Side-chain recognition between a minibinder and an HD-GYP domain-containing protein

The starting design was a helical minibinder of 92 residues, modelled against an HD-GYP domain-containing protein from Bacillota, possibly a single domain of it.

Target sequence: MEWAIKGQSELLHMNSSVVKHNFSLEIFVHSKNVGNIALRIGEKIKLEQIEKQKLYEAALLHDIGKSKIPQSILYKEGKLSSEEWEIMKKHAVYSEELFLSMVYKSKQNIEIGEIVRYHHENWDGSGYPENKAGEAIPLNSRIIRIADIFDAITRPRVYRPFKIKNTMKLMENMKGREIDPYIFDRSYNLLKDLLEDTYSKNTKSWRESKEIE

Starting design: MLVDILDLYRKDVIAALRRAGIKDPEKEVQKFRNILQRFKDGKLNKKEIRKEIRELYREVRREHEASNGEEPEKAYNFGQFKDFLLTLFAFI

Co-folded model of the target and the binder:
């Protein structure tokens, strides 16, 4: 459970040793990758267009609440204390609060906020902020949880081969605990293909660049 | 919401642009903010805001390239700025 958050922390520290960079901005930008993975899962399980729109927006915004986490905790090298961990967990609720402060409180936007709030709930009820279990967790939160875990494991650095090689085994061991087993099984081949990915990098990068170039 | 997201990350975007070789990053960010504010105010439609962001992005890109943008720190930070704008485009 904590290793996914610790792994994200270690990646941020390693990057700072090579070039100066903005950890807050880097976290927000990396949420785009989570959003793209989440959309691919949503397509695989045949979500309706309106649900995919809510999924994508929630995924892009899921970590904005880290802007409210003290930098001494957010950027800390090494393990967080139990007290620091309780503070870090608040980013999920902060992300919902920040989002809702930016938008009209329509039914759809309230739902997006809830998806964001619960994106760290675990299938077995061991997650946060409310220990929701199973299908009590919004469907789109369960999708984001899988995408976020996949991104955290496979967001490599230069040391891609080790973590990439073990990704599917690691995630299979999370079924029924962190991960919704039914969504994971239906998206297994998609995630495996993304790991071995020579096609989607080229296509996505070209299309995204063309939007702004 | 777009203005609010920019304001949340304003200092980080300014820092990225400065490290990317932009001489007056605060001025550039204010230009982006003005575009987003006009969209929030209903003065630009979706096609118009996209066009104005692209034009300003290209202006910033040219300055970055003129500043020896292939330097690793500059290239990385301009990439972060570009990716930030692409993420904002997803909400338009």
């Amino acid at each position: 459970m904590e290793w996914a958050i610790k792994g994200q922390s270690e990646l941020l520290h390693m990057n700072s040793s090579v070039v100066k960079h903005n950890f807050s901005l880097e976290i927000f930008v990396h949420s785009k990758n989570v959003g793209n993975i989440a959309l691919r899962i949503g397509e695989k399980i045949k979500l309706e267009q309106i649900e995919k729109q809510k999924l994508y927006e929630a995924a892009l915004l899921h970590d904005i609440g880290k802007s409210k986490i003290p930098q001494s905790i957010l950027y800390k090298e090494g393990k967080l204390s139990s007290e620091e961990w309780e503070i870090m967990k608040k980013h999920a609720v902060y992300s919902e609060e920040l989002f809702l402060s930016m938008v009209y409180k329509s039914k759809q936007n309230i739902e997006i906020g809830e998806i964001v709030r619960y994106h760290h709930e675990n299938w077995d009820g061991s997650g946060y902020p409310e220990n929701k279990a199973g299908e009590a967790i919004p469907l789109n939160s369960r999708i984001i949880r899988i995408a976020d875990i996949f991104d955290a494991i496979t967001r490599p650095r230069v040391y891609r081969p080790f973590k990439i090689k073990n990704t599917m085994k690691l995630m299979e061991n999370m079924k029924g605990r962190e991960i919704d087993p039914y969504i994971f099984d239906r998206s297994y081949n998609l995630l495996k293909d993304l790991l071995e990915d020579t096609y989607s990098k080229n296509t996505k990068s070209w299309r995204e660049s063309k939007e702004i170039e | 919401m777009l203005v609010d997201i920019l304001d949340l990350y304003r200092k980080d975007v300014i820092a990225a642009l400065r490290r990317a070789g932009i001489k007056d990053p605060e001025k550039e960010v204010q230009k982006f903010r003005n575009i987003l504010q006009r969209f929030k105010d209903g003065k630009l439609n979706k096609k118009e805001i996209r066009k104005e962001i692209r034009e300003l992005y290209r202006e910033v890109r040219r300055e970055h390239e003129a500043s020896n943008g292939e330097e690793p720190e500059k290239a990385y930070n301009f990439g972060q700025f570009k990716d930030f704008l692409l993420t904002l485009f997803a909400f338009i």

Binder helices 1 and 4 lay against a largely hydrophobic surface that included the target's Leu25, Phe28, Leu60 and Leu61. Helix 3 and part of helix 4 met the target's acidic C-terminal tail, Glu211, Ile212 and Glu213. All structures and outcomes described here were predicted by a model, and none was checked by experiment.

1. The substitution R58N replaced a helix 3 arginine that hydrogen-bonded to the backbone of the target's Glu213. Predicted binding was essentially unchanged, and the starting design remained the current lead. Asn58 made no lasting contact, and the binder's Tyr57 and Arg61 also let go of Glu213, suggesting that this terminal residue contributed little.

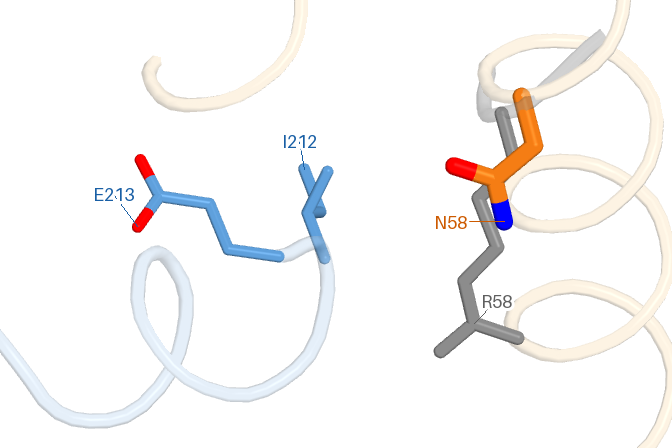
R58N near the target's Ile212 and Glu213, with the old side chain gray, the new one orange and target residues blue. Each close-up shows one of several predicted models, with close polar atoms joined by dashes; the description keeps to bonds found in a majority of the models.

2. I5T changed a helix 1 isoleucine resting on the target's Phe28, while N77Y changed a helix 4 asparagine that only grazed target residues Lys20, His21 and Asn22. The pair brought a large predicted loss, and the model could not place the binder reliably. A polar threonine may have suited Phe28 poorly, or tyrosine may have crowded the target's loop; the effects could not be separated.

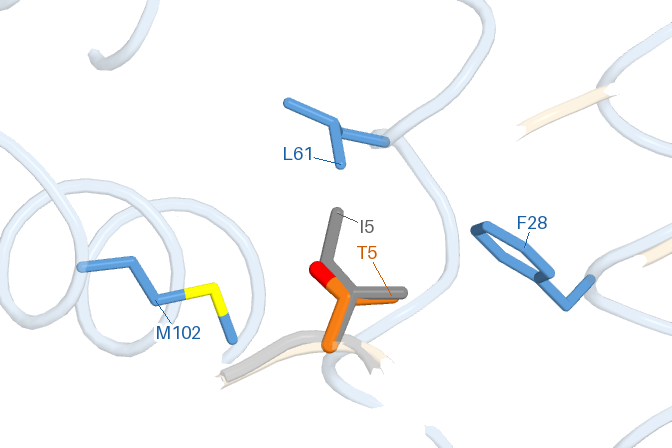
I5T, laid onto the earlier design's pose, with the target's Phe28, Leu61 and Met102.

3. R61N removed the helix 3 arginine that formed a salt bridge with the target's Glu213. By the model, the variant was about as likely to bind as the current lead, which stayed. Asn61 had no steady partner, while the binder's Tyr9 gained contacts with target residues Ile27 and Ile64. The bridge seemed dispensable, as exposed ion pairs often are.

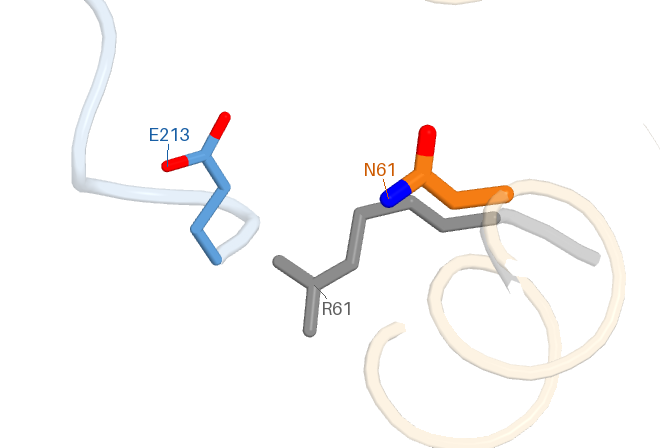
R61N beside the target's Glu213.

4. D4V, Y57M and F84M came together. In the binder, Asp4 had touched the target's Met102, Tyr57 its Ile212 and Glu213, and Phe84 its Leu25 and Phe28. The combination was predicted to impair binding severely, and no dependable arrangement of the complex emerged. Losing the Phe84 ring from the hydrophobic surface was a plausible cause, though no substitution was tested alone.

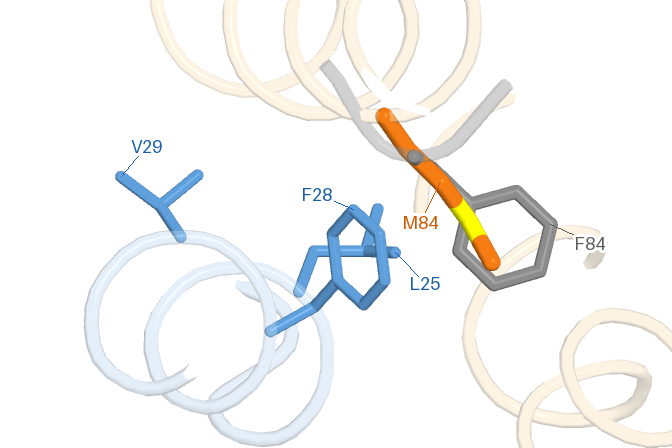
F84M with the target's Leu25, Phe28 and Val29.

5. L86E put a carboxylate on helix 4, where leucine had leaned on the target's Glu208 and Ile212. The result was a predicted gain, and the variant became the current lead. Glu86 hydrogen-bonded to the target's Ser209 and to the backbone of its Glu211 and Ile212. These bonds, unavailable to a leucine side chain, probably outweighed the nearby like charge of Glu211.

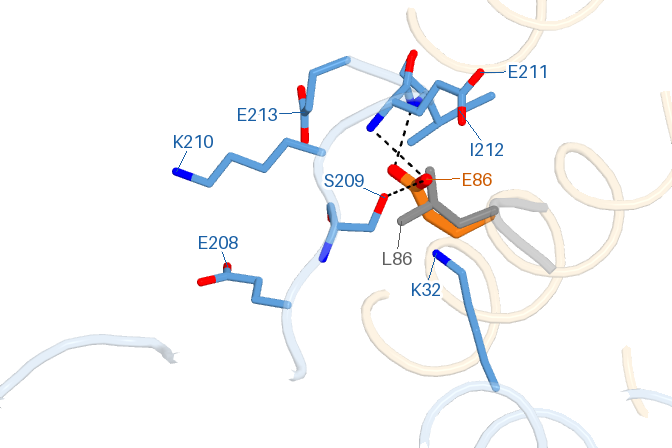
L86E with the target's Lys32 and tail residues Glu208 to Glu213.

6. This round combined R50K on helix 3 with Q80L and T87V on helix 4. Arg50 had formed a salt bridge with the target's Glu211, while Gln80 had touched its Glu26 and Thr87 its Phe28. The set was predicted to strengthen binding greatly and was carried forward. Leu80 lay against the target's Asn22, Leu25 and Glu26, and Val87 against its Phe28, Val29 and Lys32; Lys50 held no steady contact. Replacing polar groups with hydrocarbon probably improved the fit to this target helix, although the credit belonged to the set.

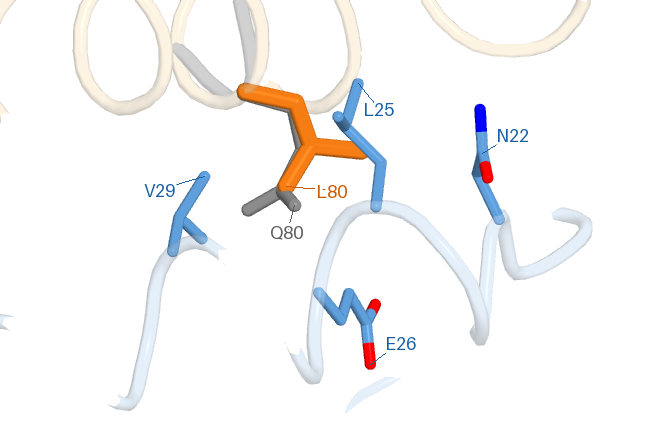
Q80L with the target's Asn22, Leu25, Glu26 and Val29.

7. F89M exchanged a helix 4 ring lying on the target's Glu211 and Ile212 for a flexible chain. It was expected neither to help nor to hurt, and was set aside. Met89 kept the Ile212 contact, while the binder's Glu86 traded its bond to that residue's backbone for a salt bridge with the target's Lys32. An aromatic ring appeared unnecessary here.

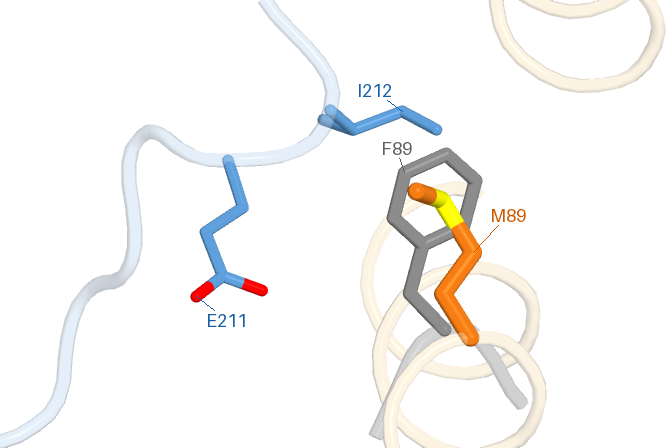
F89M beside the target's Glu211 and Ile212.

8. F89M returned alongside F91L. Phe89 had touched the target's tail, and Phe91, near the end of helix 4, the target's Glu57, Leu60 and Leu61. This variant was more likely to bind, by the model, and became the current lead. Leu91 kept the same partners, Met89 touched the target's Glu211, and Glu86 again paired with the target's Lys32. Since F89M alone had been neutral, F91L probably made the difference, by itself or with Met89. Leucine may have fitted more comfortably, but its contacts did not show why.

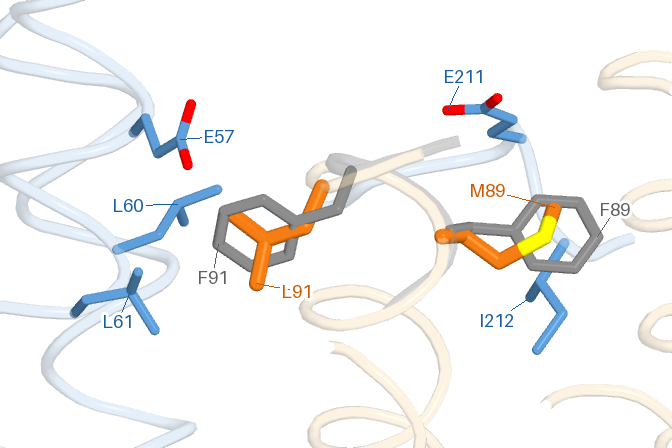
F91L and F89M with the target's Glu57, Leu60, Leu61, Glu211 and Ile212.

9. D12N neutralized a helix 1 aspartate that touched the target's Ser24 and Leu25 and made a backbone hydrogen bond with its Asn22. Predicted binding held level, and the current lead stood. Asn12 retained only Leu25, and the binder's Arg19 reached the target's His21. Neither the charge nor the bond seemed essential.

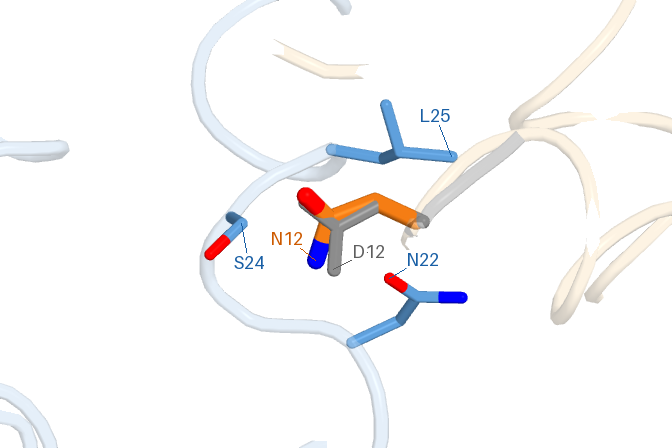
D12N with the target's Asn22, Ser24 and Leu25.

10. E73V, D83F and A90Y all fell on helix 4. Glu73 had brushed the target's Val19 and Lys20, Asp83 had touched its Val29 and paired with its Lys32, and Ala90 had rested on its Tyr56. Together they were expected to hurt badly and were dropped. Val73 reached the target's Met14, Phe83 its Val29 and Lys32, and Tyr90 its Lys32, Tyr56, Leu60 and Glu211. Meanwhile the binder's Ile5 lost the target's Phe28, so the added bulk may have shifted helix 1 out of place.

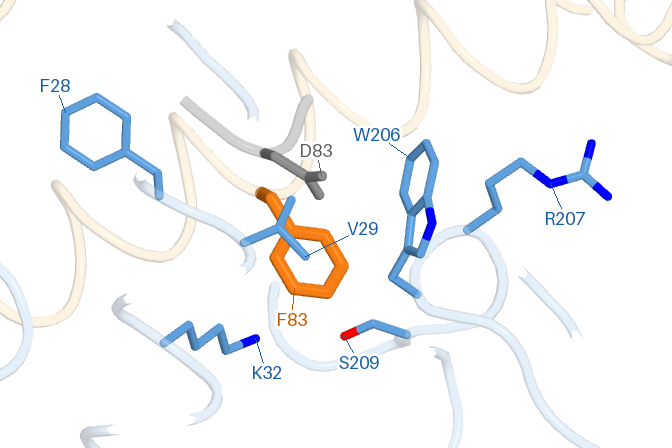
D83F with the target's Phe28, Val29, Lys32, Trp206, Arg207 and Ser209.

11. L80S, E86S and L91D revisited helix 4. Leu80 had lain against the target's Asn22, Leu25 and Glu26, Glu86 against its Lys32 and Ile212, and Leu91 against its Glu57, Leu60 and Leu61. Binding was predicted to weaken sharply, with no trustworthy placement of the binder. Lost hydrophobic packing, a lost salt bridge and a new negative charge beside the target's Glu57 could each have contributed.

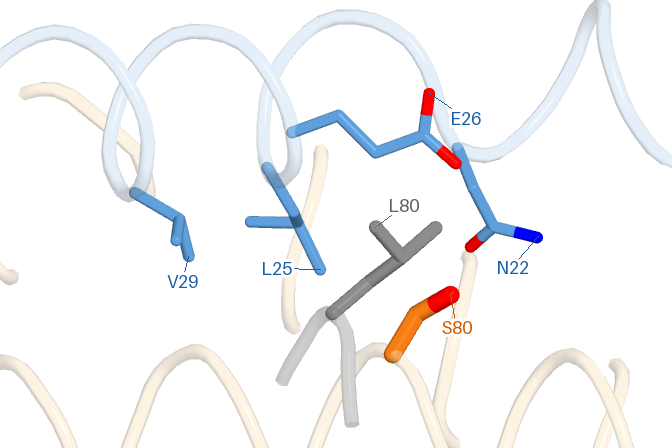
L80S with the target's Asn22, Leu25, Glu26 and Val29.

12. K50R restored the original arginine where lysine, in the current lead, formed a salt bridge with the target's Glu211. There was no clear predicted gain or loss, so lysine stayed. Arg50 found no steady partner, and the binder's Arg54 lost its bond to the Glu211 backbone. This indifference suggested that the gain in round 6 had come mainly from Q80L, T87V or both.

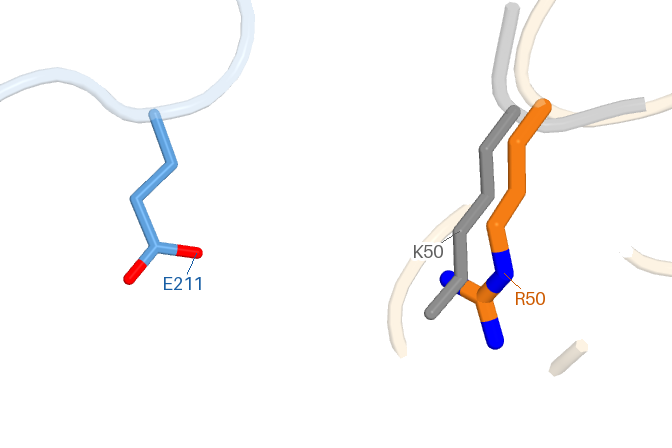
K50R beside the target's Glu211.

13. D83Y replaced the aspartate that touched the target's Val29 and paired with its Lys32. The model found binding about equally likely, and the substitution was not kept. Tyr83 touched both residues and hydrogen-bonded to the backbone of the target's Trp206 and Arg207, perhaps offsetting the lost bridge and some lost helix 1 contacts. Tolerance of this ring hinted that bulk at position 83 alone did not explain round 10.

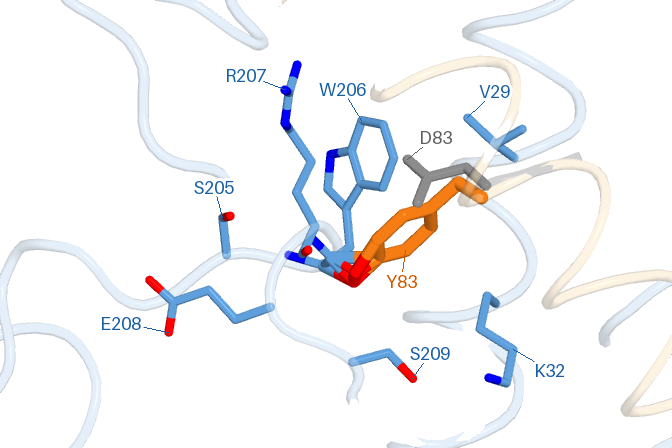
D83Y with the target's Val29, Lys32 and Ser205 to Ser209.

14. K82H and V87I altered helix 4, where Lys82 had touched the target's Ile212 and paired with its Glu213, and Val87 had met its Phe28, Lys32 and Leu60. Predicted binding barely moved, leaving the current lead in place. His82 kept only Ile212, while Ile87 added the target's Val29. Either both substitutions were tolerated or their effects cancelled.

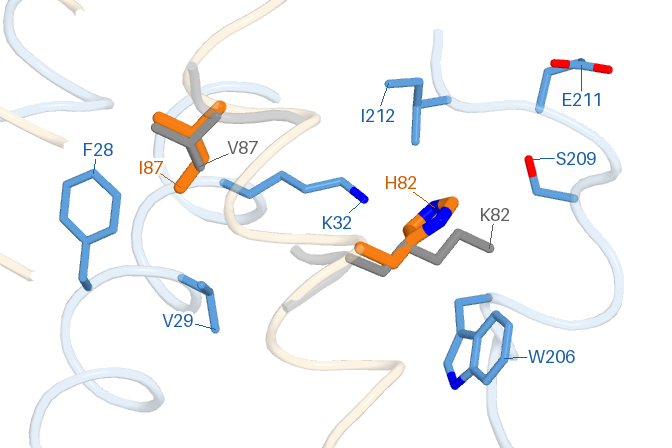
V87I and K82H with target residues including Phe28, Val29, Lys32 and Ile212.

15. M89A shortened the helix 4 methionine lying on the target's Glu211. The predicted effect was negligible, and methionine was retained. Ala89 made no lasting contact, and the binder's Lys82 lost the target's Ile212. As in round 7, packing from position 89 seemed to matter little.

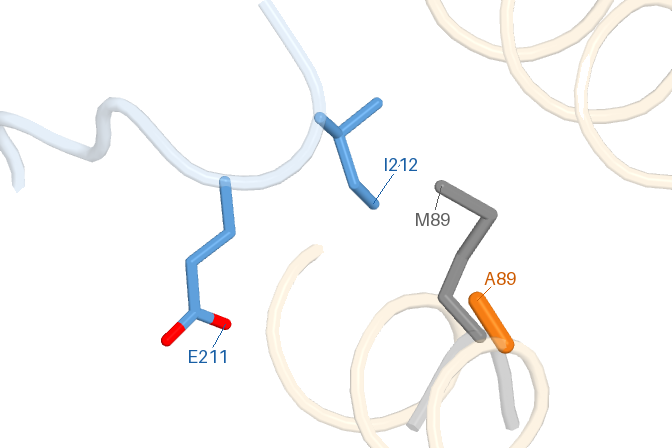
M89A beside the target's Glu211 and Ile212.

The best design was that of round 8, carrying R50K, Q80L, L86E, T87V, F89M and F91L. By the model, it was far more likely to bind than the starting design, and its interface was predicted with confidence.

Final design: MLVDILDLYRKDVIAALRRAGIKDPEKEVQKFRNILQRFKDGKLNKKEIKKEIRELYREVRREHEASNGEEPEKAYNFGLFKDFLEVLMALI

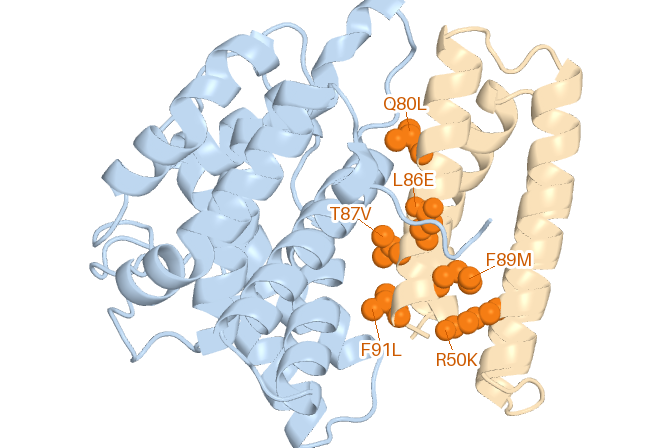
The final complex, with the target pale blue, the binder pale orange and side chains that differ from the start as orange spheres.

The predictions favored a binder whose helix 4 presented aliphatic side chains to the target's helices: leucine at 80 against the target's Leu25, valine or perhaps isoleucine at 87 against its Phe28, and leucine at 91 against its Leu60 and Leu61. At 86 they preferred glutamate to leucine, within reach of the target's Lys32 and tail backbone. The binder's Ile5, Phe84 and small Ala90 seemed worth preserving, although each was changed only alongside other residues.

Binder positions 12, 50, 58, 61, 83 and 89 tolerated the single substitutions tried, and individual salt bridges to the target's tail appeared to add little. The combinations to avoid, by the model, were those that put small polar or charged residues on the hydrophobic face, or added several bulky side chains to helix 4 at once.